The target is an HTH luxR-type domain-containing protein from Actinomycetes, possibly a single domain of it.

Target sequence: MLSGEAGLSPKIQSRLLERFTEPVRPVPQPSEEAPDGLTARELEVLRRVAEGQSNPEIAGMLHVSTATVKTHINNLFAKAGLRDRAQAIHYAYRHGLAQPPGRPIT

Starting nanobody, numbered sequentially along the chain: QVQLQESGGGLVQAGGSLRLSCAASGSSISNAGMGWYRQAPGKQREFVAISFVRYSSAAGSVKGRFTISRDNAKNTVYLQMNSLEPEDTAVYYCNVLKGGQDYWGQGTQVTVSA

Computed backbone of the complex, before any changes:
């Protein structure tokens, strides 16, 4: 049976519960290890994917071939357990690698 | 409309250290990914390091020698460069990506003498 509710209420409640159950103390950390063992190059590619750049645009910025960009994307997808670009964008938002449109910058 | 200004470059002997700064204005960097790139004479621009709110990582060519950090209260990102070698001689640029668009500073020259 499909829920007829707007998709926001259950997701918002779930996120609030996650915040409630998380440790309240953020440790001041200079930096953490990259999630899922992503390399610096894979993080840079992911950042650009999440900001809406195409593979040719990323290739131009990094001075590599589009085939090389595709390889980086395939590798980061495998490491992070991602199936498509939409999941990669969500992953980047969750890990603070990019901001969704309209989100406050704080 | 983000404006970036790099500083801290200069001449240093091999084995030395420098700390570069990238001050941002026009927008907060608190939740932005910030990158450092460099371009040596006669070479293409090369990725050096990336910083996010919680993560940072340096490219393999400088891994273990360069560390990126940030001070969100000053809206500034830093690149600590240790064990410098003549091959690190380049103009260093900082970068932020916002709305799919790259923003670059004017660059700061780093020269490492043998």
């Amino acid at each position: 049976m499909l829920s007829g509710e707007a998709g926001l209420s259950p997701k918002i409640q779930s996120r609030l519960l996650e915040r409630f159950t998380e440790p309240v103390r953020p440790v001041p950390q200079p930096s953490e290890e990259a999630p899922d063992g992503l390399t610096a190059r894979e993080l840079e590619v992911l950042r650009r994917v999440a900001e809406g750049q195409s593979n040719p645009e990323i290739a131009g910025m990094l001075h590599v071939s589009t085939a090389t960009v595709k390889t980086h994307i395939n590798n980061l997808f495998a490491k992070a357990g991602l199936r498509d670009r939409a999941q990669a964008i969500h992953y980047a938002y969750r890990h603070g690698l990019a901001q969704p449109p309209g989100r406050p910058i704080t | 409309q983000v404006q970036l200004q790099e500083s801290g470059g200069g001449l240093v002997q091999a084995g030395g250290s420098l700390r570069l700064s990238c001050a941002a204005s026009g927008s907060s960097i608190s939740n932005a990914g910030m990158g450092w790139y460099r371009q040596a004479p006669g070479k293409q621009r090369e990725f050096v390091a990336i910083s996010f709110v919680r993560y940072s990582s340096a490219a393999g060519s400088v891994k273990g020698r360069f560390t990126i950090s940030r001070d969100n209260a000053k809206n500034t990102v830093y690149l600590q460069m240790n064990s410098l070698e003549p091959e690190d001689t380049a103009v260093y640029y900082c970068n932020v990506l916002k709305g799919g668009q790259d923003y670059w500073g004017q660059g700061t020259q780093v020269t490492v003498s043998a």

All structures and outcomes here come from computed predictions, not from measurements of binding.

## Trial 1: Position 56

What does S56T, in CDR2, do to the starting design?

Result: The mutation is computed to be unfavorable. The binder's Ser56 hydrogen-bonds to the target's Ser31, whereas threonine only grazes Ser31 and Glu32. Its extra methyl group may keep the hydroxyl from lining up. A new hydrogen bond from binder Gln44 to target His63 does not compensate, and serine stays.

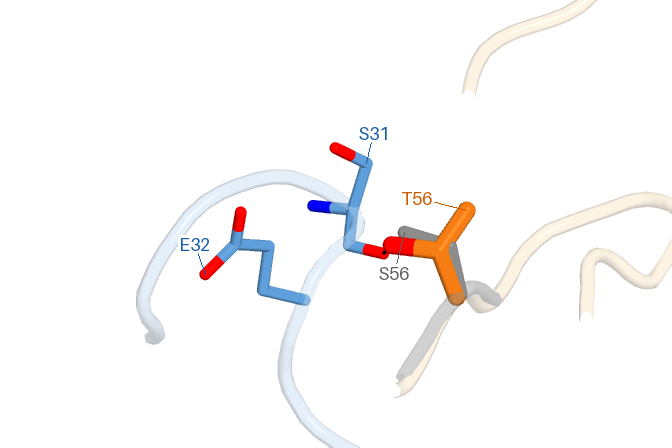
S56T near target Ser31 and Glu32, with the old side chain gray, the new one orange and target residues blue. In every panel, a dashed line is a polar contact in that particular model; some don't hold up in repeat predictions, and the text doesn't count them.

## Trial 2: Positions 57, 97 and 102

How does the starting design fare with S57A in CDR2 plus L97F and D102L in CDR3?

Result: The set is predicted to be severely damaging and is dropped. No reliable binding arrangement emerges. In the starting design, Ser57 rests on target Ala40, the binder's Leu97 lies against target Arg47, Arg48 and Glu51, and Asp102 forms a salt bridge with Arg48. Leucine cannot form that bridge and phenylalanine may be too bulky, but the mutations' effects cannot be separated.

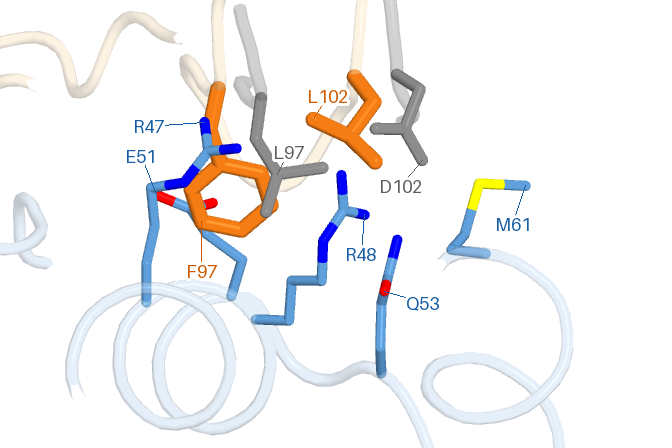
L97F and D102L laid onto the earlier pose, with target Arg47, Arg48, Glu51, Gln53 and Met61.

## Trial 3: Position 97

What happens with L97V alone?

Result: This mutation is computed to be favorable, and the variant becomes the working design. Valine keeps leucine's contacts with target Arg48 and Glu51 and trades Arg47 for Gln53. Nearby, binder Gly100 now bonds to the backbone of Glu51, while binder Tyr37 settles against target Glu44. A side chain that branches close to the backbone may seat CDR3 better on this helix.

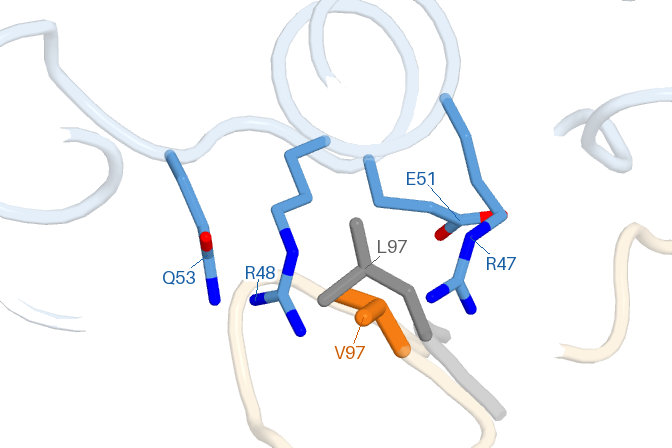
L97V, with the old binder laid onto the new pose, beside target Arg47, Arg48, Glu51 and Gln53.

## Trial 4: Positions 32, 53 and 99

What follows from one mutation in each CDR: A32I, V53S and G99H?

Result: Together they are predicted to be advantageous, and all three enter the working design. Ile32 touches target Gln99, as alanine did. Ser53 only skims target His95 and Gly96, giving up valine's packing on Gly96. The binder's His99 keeps the backbone hydrogen bond to target Glu51 and adds contact with target Pro101. This trial cannot assign the gain to any one mutation.

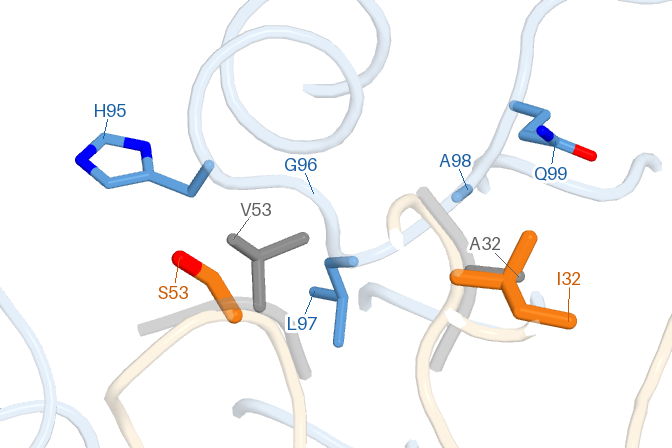
A32I and V53S beside target His95, Gly96, Leu97, Ala98 and Gln99.

## Trial 5: Position 95

How does the working design respond to N95Q in CDR3?

Result: The longer amide is computed to be unfavorable, so Asn95 remains. Asparagine hydrogen-bonds to both Arg47 and Arg48 of the target, while glutamine bonds only to Arg47. The extra methylene probably carries the amide past the point where it can serve both. Binder His99 also loses touch with target Pro101.

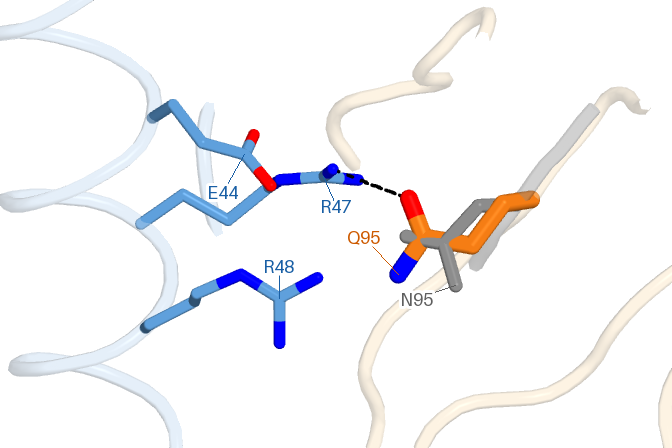
N95Q with target Glu44, Arg47 and Arg48.

## Trial 6: Position 102

What is the effect of D102E in CDR3?

Result: The mutation is predicted to be damaging and is not kept. Like aspartate, glutamate forms a salt bridge with target Arg48, hydrogen-bonds to Gln53 and lies against Met61. Binder Asn31 and Val97 even gain contacts, so the contacts do not explain the decline. A longer, more flexible side chain may cost more to hold in place.

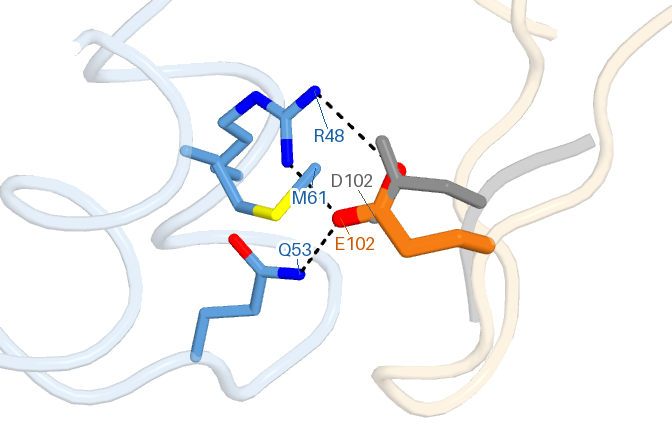
D102E with target Arg48, Gln53 and Met61.

## Trial 7: Position 98

What does K98L, also in CDR3, bring?

Result: It is computed to be strongly unfavorable, and Lys98 stays. The variant cannot be placed on the target with confidence, although lysine makes only glancing contact with target Glu51 and Gln99. Its positive charge may complement Glu51 from a distance, or it may support the loop's shape. Either explanation is an inference.

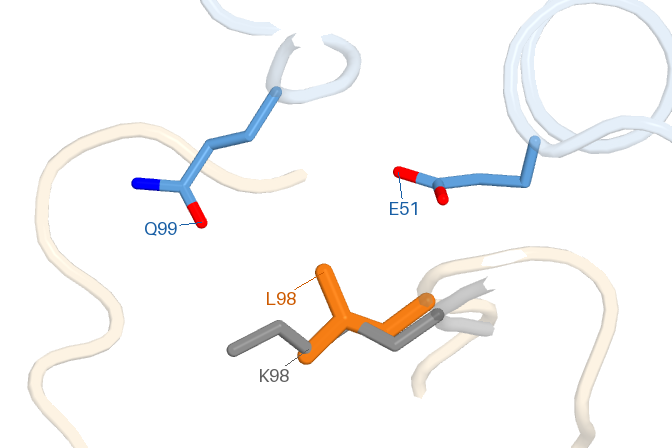
K98L laid onto the earlier pose, near target Glu51 and Gln99.

## Trial 8: Positions 33, 55 and 57

How do G33L in CDR1 and Y55S and S57P in CDR2 act together?

Result: The combination is predicted to be highly damaging and is discarded. The binder shifts on the target. Leu33 keeps glycine's backbone hydrogen bond to target Arg47 but replaces the backbone pairing with target Leu97 by packing. Ser55 scarcely reaches target Glu32, where tyrosine covered Glu32, Glu33 and Pro35. Pro57 still touches target Ala40 but loses serine's hydrogen bond to its backbone. Any of these losses could contribute.

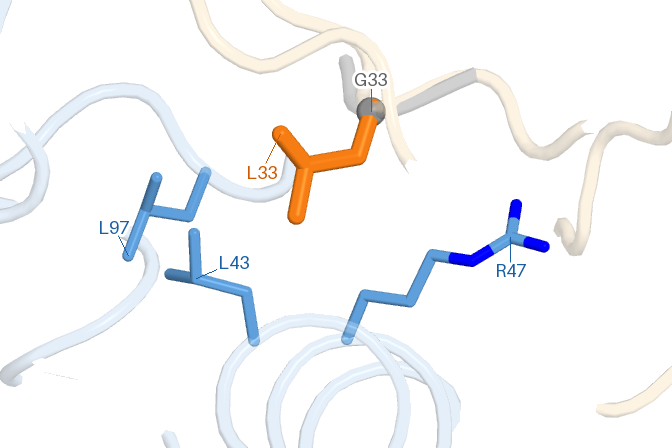
G33L, with the old binder laid onto the new pose, beside target Leu43, Arg47 and Leu97.

## Trial 9: Position 52

What comes of exchanging one ring for another with F52H in CDR2?

Result: Histidine is computed to be unfavorable, and Phe52 is retained. Phenylalanine nestles among target Pro35, Leu43, His95, Gly96 and Leu97. Histidine packs only against Leu97, though it adds a hydrogen bond to the backbone of target His95. This largely nonpolar pocket seems to value broad coverage above a polar bond.

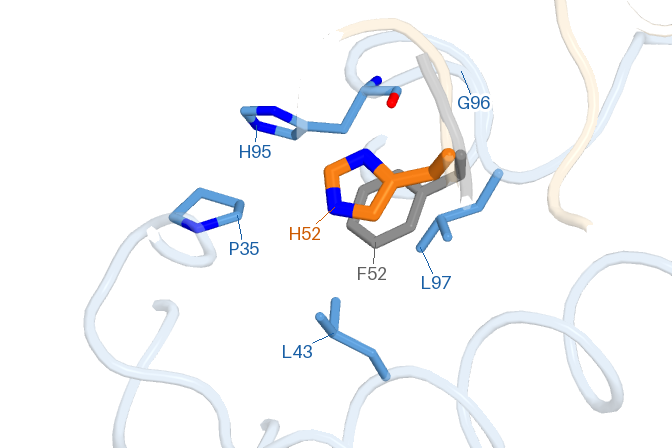
F52H among target Pro35, Leu43, His95, Gly96 and Leu97.

## Trial 10: Positions 31, 53 and 55

What happens when N31H in CDR1 accompanies S53V and Y55R in CDR2?

Result: The trio is predicted to be damaging, so the working design is unchanged. His31 touches target Gln99 as asparagine did, and Val53 regains its packing on target Gly96. Arg55 keeps contact with target Pro35 but loses Glu32 and Glu33, forming no salt bridge despite its charge. Binder Phe52 also slips off target His95. Losing the tyrosine ring is a plausible cause, but it is not tested alone.

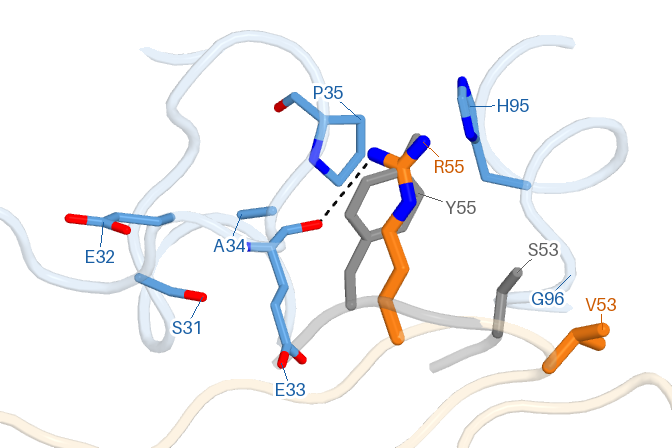
Y55R and S53V near target Ser31 through Pro35, His95 and Gly96.

## Trial 11: Position 35

How does adding a side chain with G35N in CDR1 turn out?

Result: The mutation is computed to be very unfavorable, and glycine stays. Gly35 only brushes target Arg47. Asparagine gains a hydrogen bond to target Glu44, but binder Gly33 loses its backbone bond to Arg47. The new side chain probably intrudes on space that this arginine needs.

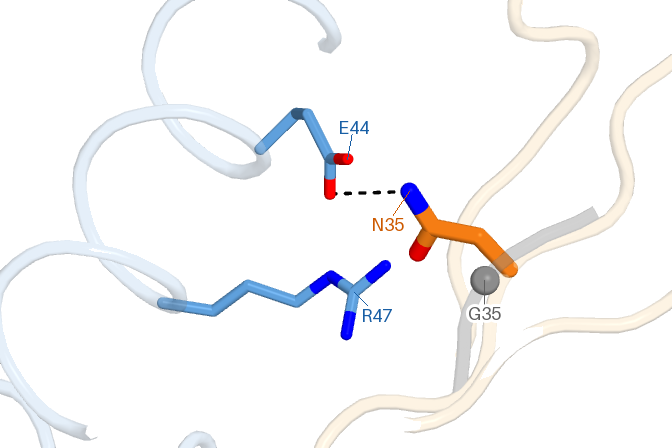
G35N with target Glu44 and Arg47.

## Trial 12: Position 97

What does V97I do in CDR3?

Result: Isoleucine is predicted to be tolerated, with no clear gain, so Val97 remains. It keeps valine's contacts with target Arg48 and Glu51 and also reaches Arg47. Leucine touched the same residues yet fared worse than valine. This suggests that the branching valine and isoleucine share matters more than extra reach.

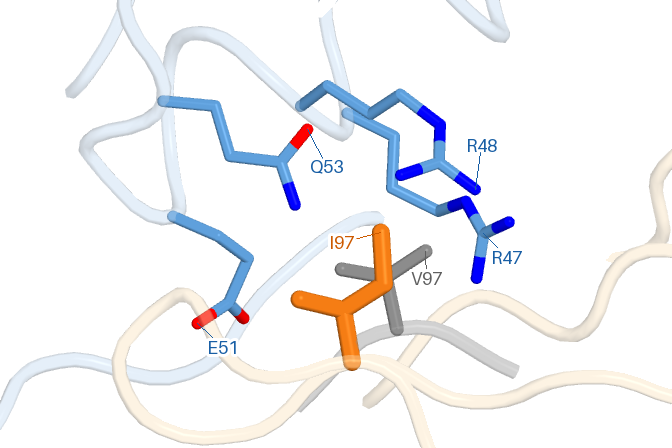
V97I with target Arg47, Arg48, Glu51 and Gln53.

## Trial 13: Position 52

How does the working design fare with F52N?

Result: The mutation is predicted to be severely damaging and is set aside. No dependable model of the complex results. Asparagine is small and polar, so it probably cannot replace phenylalanine's cover of target Pro35, Leu43 and Leu97. The decline is larger than with histidine, which still offers a ring.

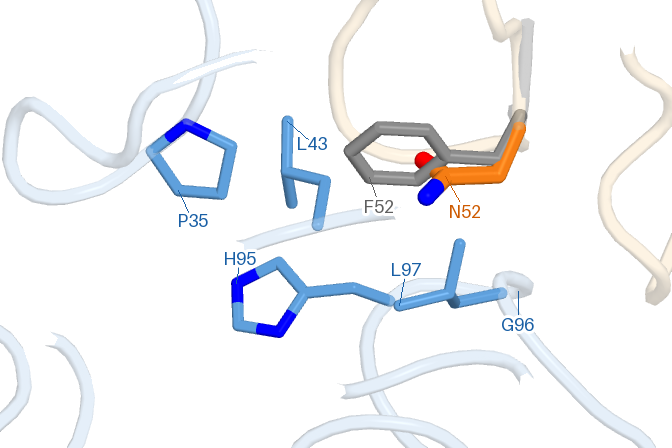
F52N laid onto the earlier pose, among target Pro35, Leu43, His95, Gly96 and Leu97.

## Trial 14: Position 50

What is the outcome of I50M in CDR2?

Result: Methionine is computed to be unfavorable, and Ile50 stays. Both residues lie against target Leu43 and Arg47, but methionine exchanges the contact with target Leu97 for one with Glu44. The compact, branched isoleucine probably fills the nonpolar patch beside binder Phe52 better than a flexible chain does.

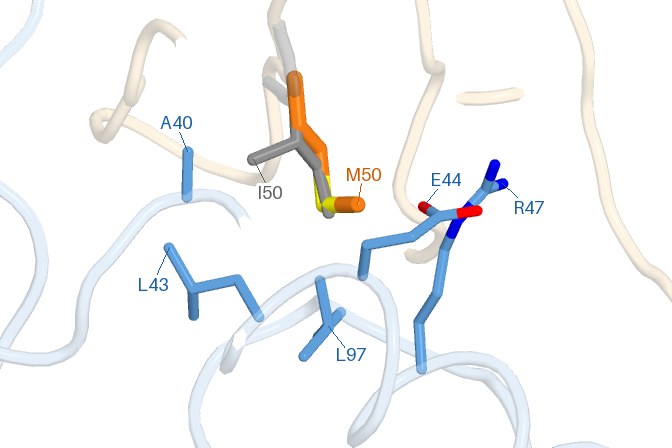
I50M with target Ala40, Leu43, Glu44, Arg47 and Leu97.

## Trial 15: Position 31

What changes with N31Y in CDR1?

Result: The mutation is predicted to be tolerated but offers no clear advantage, so Asn31 remains. Tyrosine leaves target Gln99 and rests on Ile105 instead, suggesting some freedom at this edge of the interface. Binder His99 also loses target Pro101 without an evident net cost, so that contact is a weak explanation for declines in other trials.

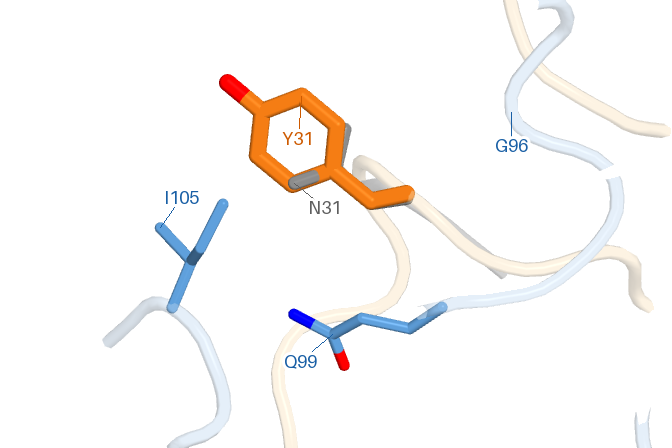
N31Y near target Gly96, Gln99 and Ile105.

## Trial 16: Position 32

What happens when I32A restores the original CDR1 residue?

Result: The reversion is computed to be neutral, and the working design keeps Ile32. Alanine gives up the packing on target Gln99 and only grazes target Gly96 and Leu97. Isoleucine therefore seems dispensable, which points toward V53S, G99H or both as the source of the gain in trial 4.

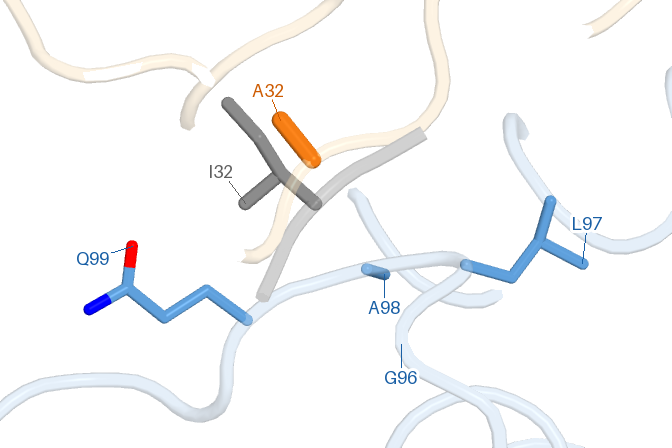
I32A beside target Gly96, Leu97, Ala98 and Gln99.

## Trial 17: Position 95

What does introducing a charge with N95D do?

Result: Aspartate is predicted to be tolerated, performing about as well as Asn95, which is kept. It forms salt bridges with target Arg47 and Arg48, where asparagine made hydrogen bonds. It also lies close to the negatively charged target Glu44, and that repulsion may cancel the benefit. Unlike glutamine, both short residues engage both arginines.

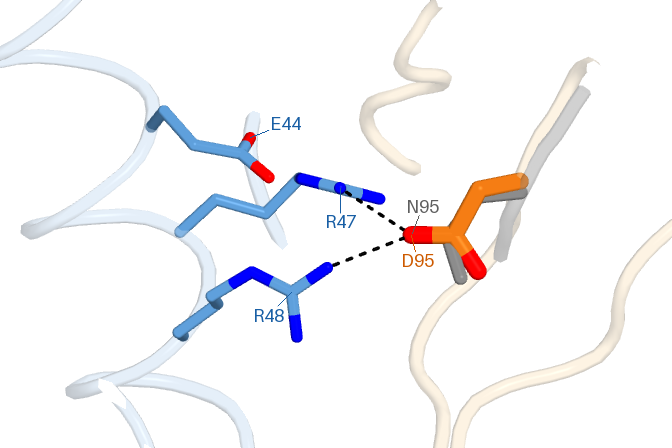
N95D with target Glu44, Arg47 and Arg48.

## Trial 18: Positions 32, 33 and 97

How do I32A and G33S in CDR1 combine with V97G in CDR3?

Result: The set is computed to be strongly unfavorable and is not adopted. Ala32 makes no lasting contact. Ser33 bonds to the backbone of target Leu97 but loses glycine's bond to Arg47. Gly97 gives up valine's packing on target Arg48 and Glu51, and binder His99 and Gly100 lose their backbone bonds to Glu51. Since I32A alone is tolerated, G33S, V97G or both are the likelier cause.

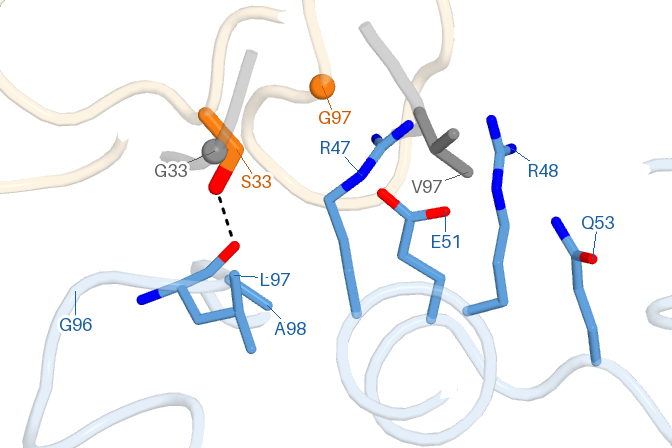
G33S and V97G near target Arg47, Arg48, Glu51, Gln53, Gly96, Leu97 and Ala98.

## Trial 19: Position 52

What is the effect of F52L?

Result: Leucine is predicted to be highly damaging, so Phe52 stays. The binder shifts, and Leu52 keeps contact with target Leu43 and Leu97 but not with Pro35, His95 or Gly96. Taken with the histidine and asparagine variants, this suggests that the pocket needs a broad, flat ring as well as nonpolar character.

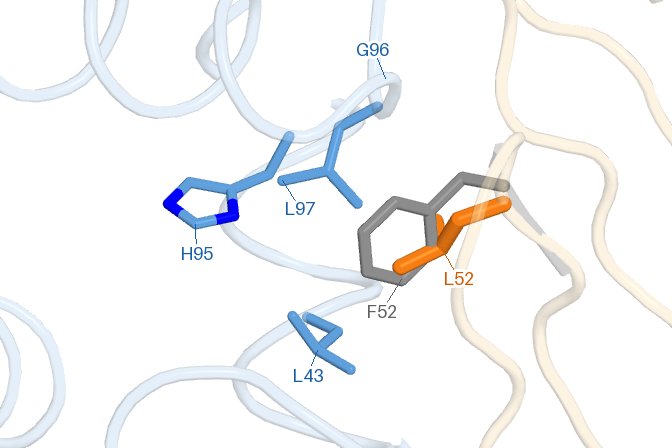
F52L, with the old binder laid onto the new pose, beside target Leu43, His95, Gly96 and Leu97.

## The final design

The best design overall comes from trial 4 and carries A32I, V53S, L97V and G99H. It is computed to be far more favorable than the start, with a confidently predicted interface.

Final sequence: QVQLQESGGGLVQAGGSLRLSCAASGSSISNIGMGWYRQAPGKQREFVAISFSRYSSAAGSVKGRFTISRDNAKNTVYLQMNSLEPEDTAVYYCNVVKHGQDYWGQGTQVTVSA

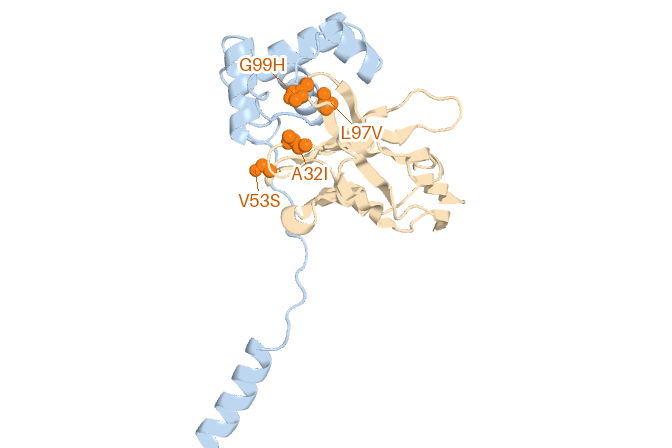
The final complex, with the target pale blue, the binder pale orange and side chains that differ from the start as orange spheres.

## What the predictions favor

Along the target helix bearing Glu44, Arg47, Arg48 and Glu51, the predictions favor short, well-placed binder side chains: asparagine or aspartate at 95, valine or isoleucine at 97, and aspartate at 102. Leaving Gly33 and Gly35 in place appears to give Arg47 room, while the backbones of His99 and Gly100 hold Glu51. Lys98 is favored over leucine despite its slight contact. Binder Tyr37 and Phe47 also meet this helix, though neither is varied.

At the nonpolar patch around target Leu43 and Leu97, the predictions favor Phe52 with Ile50 beside it. Binder Ser56 is preferred for its bond to target Ser31. Tyr55 and Ser57 seem worth keeping, though they are only changed alongside other residues. Binder positions 31 and 32 are more forgiving.

The predictions argue against lengthening the polar side chains at 95 and 102, crowding Arg47, or replacing Phe52 with something smaller or more polar. A new hydrogen bond or salt bridge does not by itself improve a design, particularly when it displaces existing packing or sits beside a like charge.